Engineer: The target is Secretion system C-terminal sorting domain-containing protein, from the FCB group.

Target sequence: MPVNYPVIQAYPNPFNPTTVISFELPVSSLVNLAVYDVSGRLISTVVNGWRDAGVHEVTFDGSGLVSGIYIYQLDIGSHSASGKMVLMK

Starting binder: GAEEYLELFEEMKREFADDPEELLQVFTQFLKLLYPQNKNDLDVVKEFLENEDVKSFVNEVLENSEKYSEETIEAFRKVMKELEEALQ

Backbone model:
Amino acid sequence: MPVNYPVIQAYPNPFNPTTVISFELPVSSLVNLAVYDVSGRLISTVVNGWRDAGVHEVTFDGSGLVSGIYIYQLDIGSHSASGKMVLMK
Amino acid sequence: GAEEYLELFEEMKREFADDPEELLQVFTQFLKLLYPQNKNDLDVVKEFLENEDVKSFVNEVLENSEKYSEETIEAFRKVMKELEEALQ
């Protein structure tokens, strides 16, 4: 039984200057969703707090950033997921 | 010029190296944005597409098309055709 915990994606990808990061929580959880650059530097904490089960969509605004690749990482305690998104300004 | 796009292309190849399917999907969407972002200076688009590393990647994808899903390779071919027609 593969459980897709957590499922996360960013669309559009590439983006300019905004994208929507979406994830689905199978159970209500304390969520940390953060964006880093490829060197591991924290760019932004997009979500930090309790979220109910279900689908969540949050906007990421790259207006103040340079073109490049950014990593979004979702942590819900015992599980995590990540992906890469391309800012093409 | 095309330099910023070529740098981004190189980063994409590096960061998505472990998932050729995703790399092609992201590259296809990159190409879809390249034309409208540069429609007042199409020489930038031409310079990007004529770059030897870009041409090599495109040729490698086309010569090894069986390793991609049909949806992904067909989307890529369509975008390439549209770009080439727009630049004529």

Analyst: All structures and binding outcomes here are computed, not measured.

Engineer: Does the binder's L8I+E15D+L34Q mutant bind more tightly than the starting design?

Analyst: No, predicted binding is far weaker. In the starting design, binder L8 rests against target G68, V86 and M88, and L34 also touches M88. Binder E15 lies against target V38 and I69 and holds K84 through a salt bridge and a backbone hydrogen bond. The mutant cannot be placed reliably on the target. Altered branching, a shorter acid or lost hydrophobicity could each be responsible.

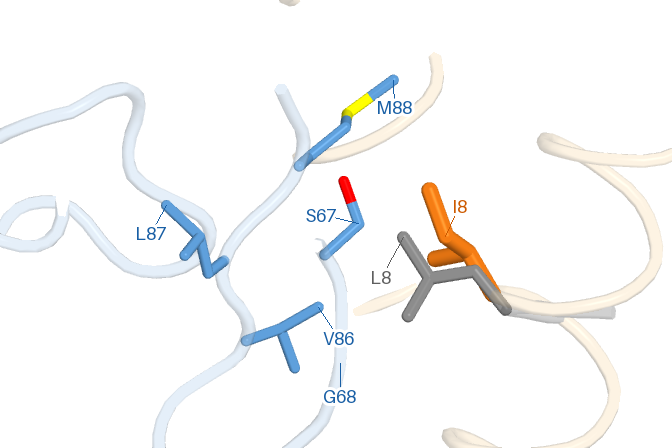
L8I laid onto the earlier design's pose near target G68, V86 and M88, with the old side chain gray, the new one orange and target residues blue. Dashes in these pictures mark polar contacts in a single prediction; the discussion ignores those that don't recur across predictions.

Engineer: Does L8F alone help or hurt?

Analyst: It hurts badly in the prediction, which again finds no dependable binding arrangement. Phenylalanine is hydrophobic too, so I infer that shape matters: the space on helix 1's side of target G68, V86 and M88 may fit leucine but not a rigid ring.

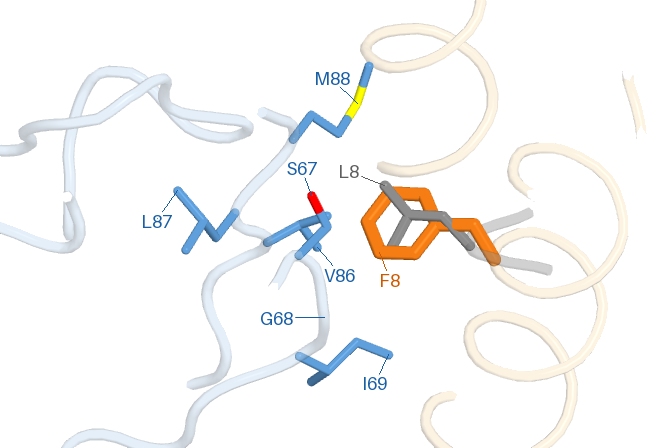
L8F beside target G68, V86 and M88.

Engineer: Does E11D+L33Y+Q37L push affinity up or down?

Analyst: Down, as modelled. Binder D11 keeps the contact with target I69. On helix 2, Y33 still touches target P14 and M88 and adds a hydrogen bond to the P14 backbone. Binder L37 leans on M88 but cannot make the glutamine's hydrogen bond to target N16. That loss may outweigh the gain, though the three effects can't be separated.

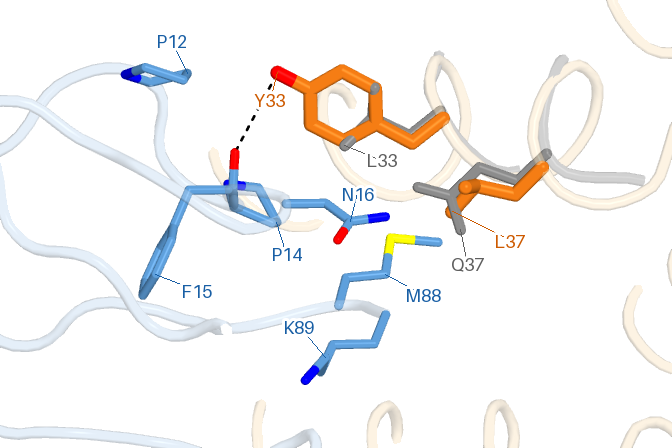
L33Y and Q37L near target P14, N16 and M88.

Engineer: Is it true that E15K would leave binding unaffected?

Analyst: No, predicted binding drops sharply, and the model settles on no clear pose. The binder's glutamate pairs with target K84, and lysine would put a positive charge opposite another. Losing the salt bridge and adding repulsion is the likely cause.

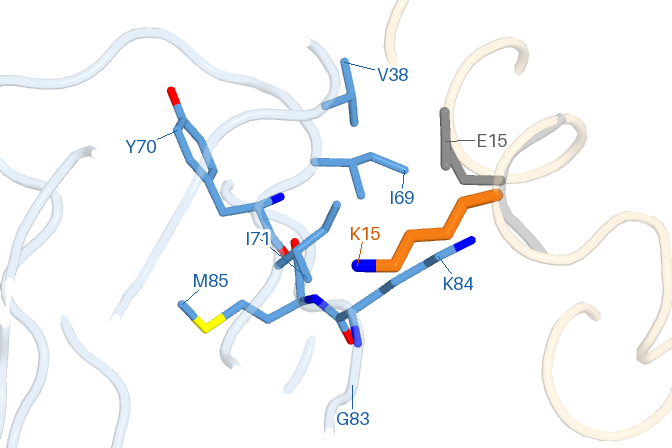
E15K laid onto the earlier design's pose near target V38, I69 and K84.

Engineer: Where does F76L belong: stronger binder, weaker binder or no change?

Analyst: Stronger binder, by prediction. Position 76 is on helix 5, and neither residue makes a lasting contact with the target, so the contacts don't explain the gain. A smaller side chain might let the binder's helices settle differently. The F76L mutant becomes the best design so far.

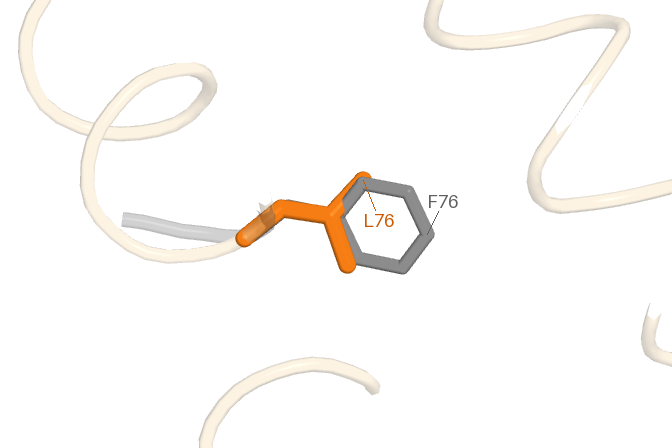
F76L, with no target residue close enough to draw.

Engineer: Does adding N38H+N40D+L87F leave the target bound more firmly?

Analyst: No, much less firmly in the model. These binder positions, on helix 2, the following loop and helix 5, make no consistent target contact before or after. Nearby, however, binder Q37 loses the hydrogen bonds it makes in the best design so far, to target N16 and the M88 backbone, while binder Q29 gains contact with target P14. This suggests an indirect disturbance of helix 2.

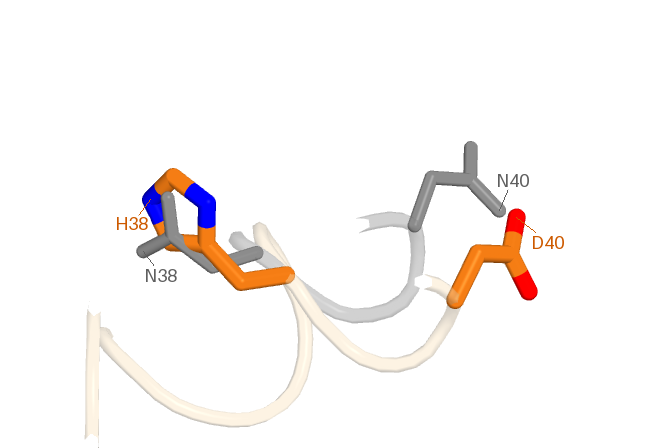
N38H and N40D, with no target residue close enough to draw.

Engineer: Does the E70P mutant bind more tightly than the best design so far?

Analyst: No, predicted binding is essentially unchanged. Proline often disrupts helices, but it seems tolerated here on helix 5, where neither residue engages the target. It isn't kept.

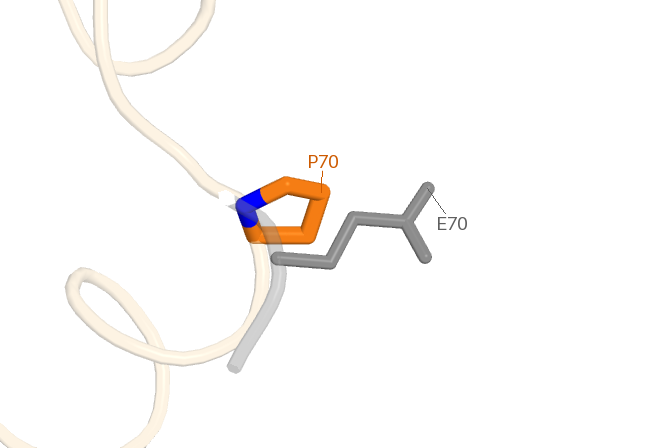
E70P, with no target residue close enough to draw.

Engineer: Does V26L+Q29L+Q37I help or hurt?

Analyst: It is predicted to hurt a great deal. Binder V26 rests on target P14 and V86, whereas L26 touches N13 instead. Binder Q29 only grazes target N13 and P14, and L29 settles against P14. Binder I37 contacts target M88 but gives up both of the glutamine's hydrogen bonds. A new bond from binder Y5 to the target's K89 backbone evidently doesn't compensate. Helix 2 may need polar partners for this stretch of target loops.

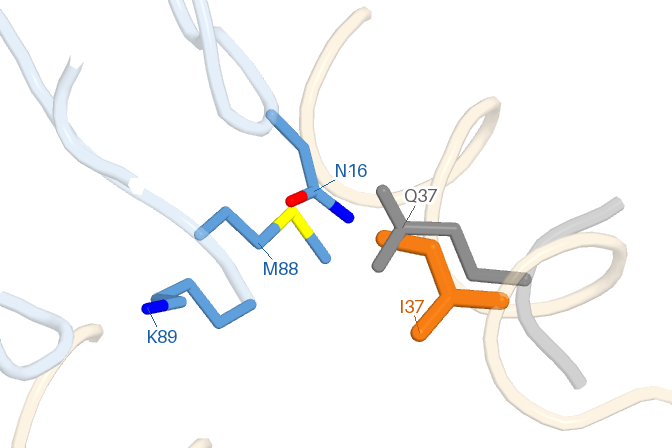
Q37I beside target N16, M88 and K89.

Engineer: What about Q29N: affinity up or down?

Analyst: Up, according to the prediction. Where the binder's glutamine only brushes target N13 and P14, asparagine forms a hydrogen bond to the N13 backbone. It carries the same amide on a shorter chain, which probably suits the gap. Q29N joins F76L in the best design so far.

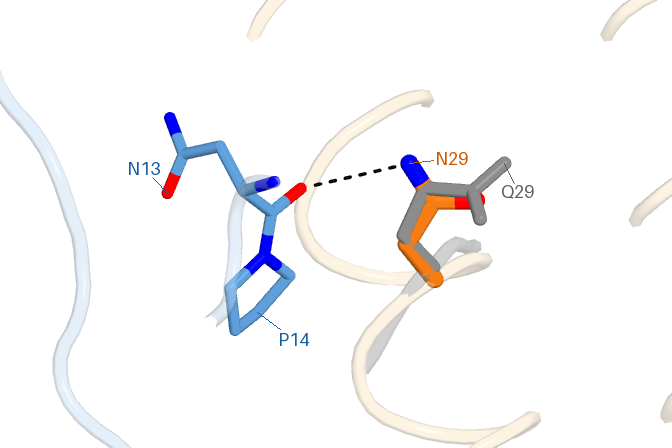
Q29N beside target N13 and P14.

Engineer: Would E4K+V26I+S69R leave binding unaffected?

Analyst: No, binding is expected to rise. Binder E4 has no stable target contact, but K4 hydrogen-bonds to the backbone of K89, the last target residue shown. Binder I26 keeps the valine's contact with target P14 and trades V86 for N13. Binder position 69, in a loop, stays out of the interface. The new bond or the altered packing could explain the gain, but neither is isolated. All three mutations are carried forward.

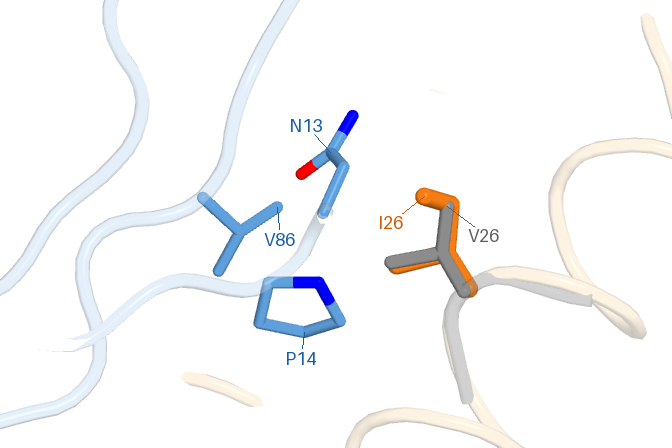
V26I among target N13, P14 and V86.

Engineer: Is N29T+F30Y+L34Q a stronger binder, a weaker binder or no change?

Analyst: A far weaker binder, as computed. Binder T29 touches target P14 but loses the hydrogen bond to the N13 backbone. Binder Y30 keeps target M88 and adds P14, while Q34 still meets M88, now offering a polar group to a greasy methionine. Binder Q37 also loses its bond to target N16. The lost bonds and the added polarity around M88 are both plausible causes.

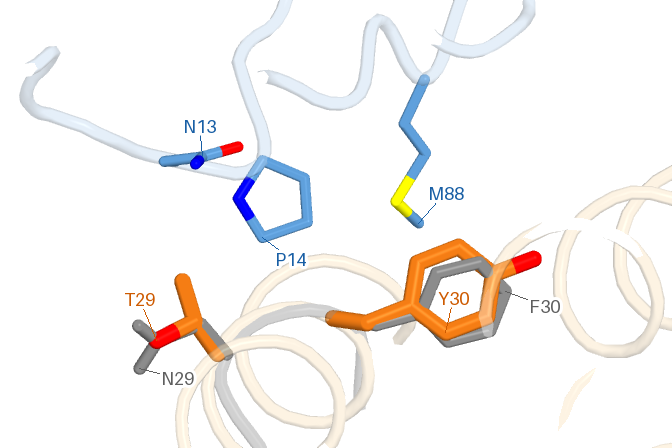
F30Y and N29T near target N13, P14 and M88.

Engineer: Does Q37N hold the target more firmly than the best design so far?

Analyst: No, less firmly in the prediction. Binder Q37 hydrogen-bonds to both target N16 and the M88 backbone, while asparagine hardly reaches either. The shortening that pays at position 29 costs here, which suggests that position 37 needs both the amide and glutamine's length.

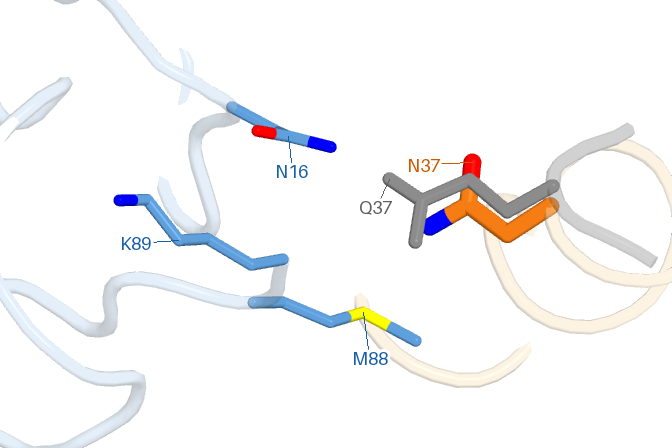
Q37N beside target N16, M88 and K89.

Engineer: Does the F30A mutant bind more tightly?

Analyst: No, modelled binding is about the same. The binder's alanine still touches target M88, as the phenylalanine does, and binder Q37 picks up some packing against target N16. The ring seems dispensable, perhaps because other binder residues also surround M88. F30 stays.

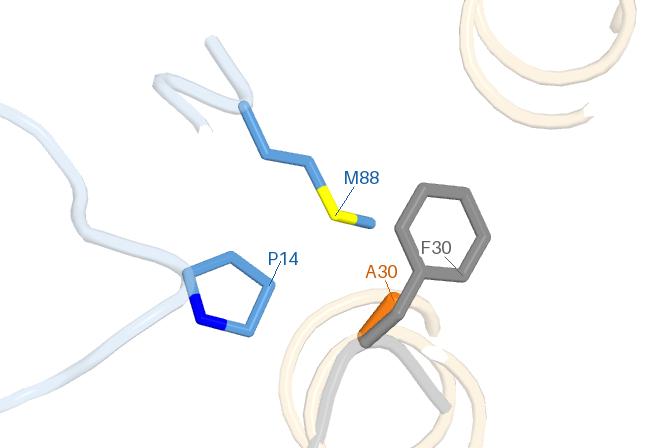
F30A near target P14 and M88.

Engineer: Does E11T+I26Y+Q37T help or hurt?

Analyst: It hurts severely in the prediction, leaving no trustworthy pose to inspect. Beforehand, binder E11 lies against target I69, I26 against N13 and P14, and Q37 makes its two hydrogen bonds. Threonine is probably too short at 37, and tyrosine may crowd the target loop at 26, but I can't assign the loss to one mutation.

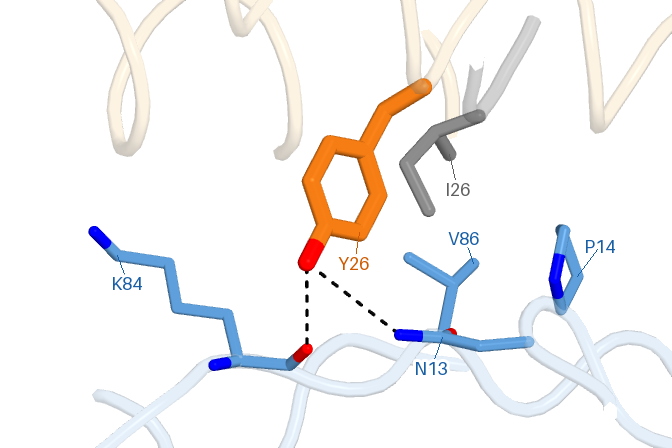
I26Y near target N13, P14 and V86.

Engineer: Does N51D move affinity up or down?

Analyst: Neither direction, the prediction suggests. This binder loop position has no regular target contact with either residue, so the added negative charge presumably matters little. It isn't adopted.

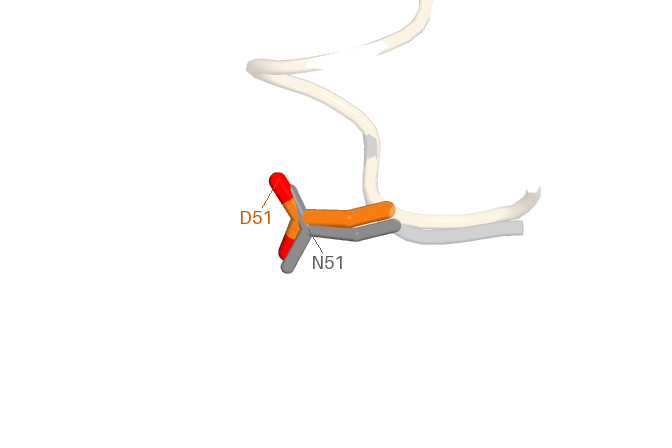
N51D, with no target residue close enough to draw.

Engineer: Is it true that E66D would leave binding unaffected?

Analyst: Yes, predicted binding is essentially unaffected. The mutation shortens an acidic side chain on helix 4 while keeping its charge, and neither version engages the target. E66 stays.

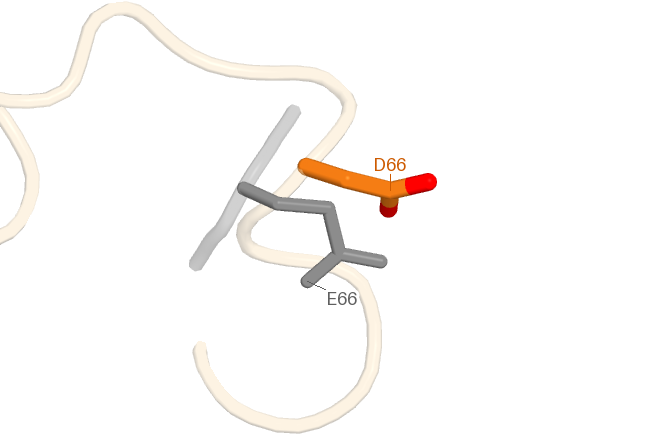
E66D, with no target residue close enough to draw.

Engineer: Which design is best overall?

Analyst: The one carrying E4K+V26I+Q29N+S69R+F76L. It is predicted to bind far better than the starting design, with a confidently modelled interface.

Final binder: GAEKYLELFEEMKREFADDPEELLQIFTNFLKLLYPQNKNDLDVVKEFLENEDVKSFVNEVLENSEKYREETIEALRKVMKELEEALQ

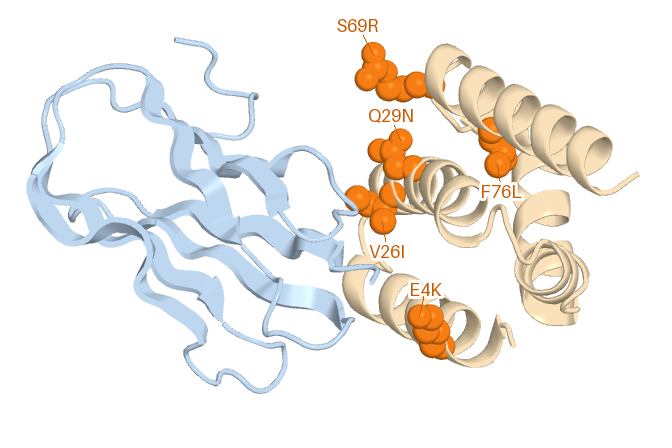
The whole final complex, with the target pale blue, the binder pale orange and the side chains that differ from the start as orange spheres.

Engineer: What does this target want from a binder?

Analyst: The predictions favor a hydrophobic center with well-placed polar contacts around it, supplied by helices 1 and 2. Binder Y5, L8, M12, F16, L33 and L34 together cover target G68, V86, M88 and P14, with I26 against N13 and P14, and E11 against I69. Position 8 favors leucine over an aromatic ring, while position 30 tolerates either phenylalanine or alanine.

Among polar contacts, the predictions favor glutamate at binder position 15 for target K84, asparagine at 29 for the N13 backbone, and glutamine at 37 for N16 and the M88 backbone. Lysine at 4 reaches the target's K89 backbone, though its benefit appears only in combination. Leucine at 76 is favored without any direct contact.

They argue against a positive charge at 15, a ring at 8 and a shorter amide at 37. Every mutant replacing Q37 or carrying L34Q is predicted to bind more weakly, though most also carry other mutations. Even positions off the interface call for care when changing them disturbs the hydrogen bonds of binder Q37.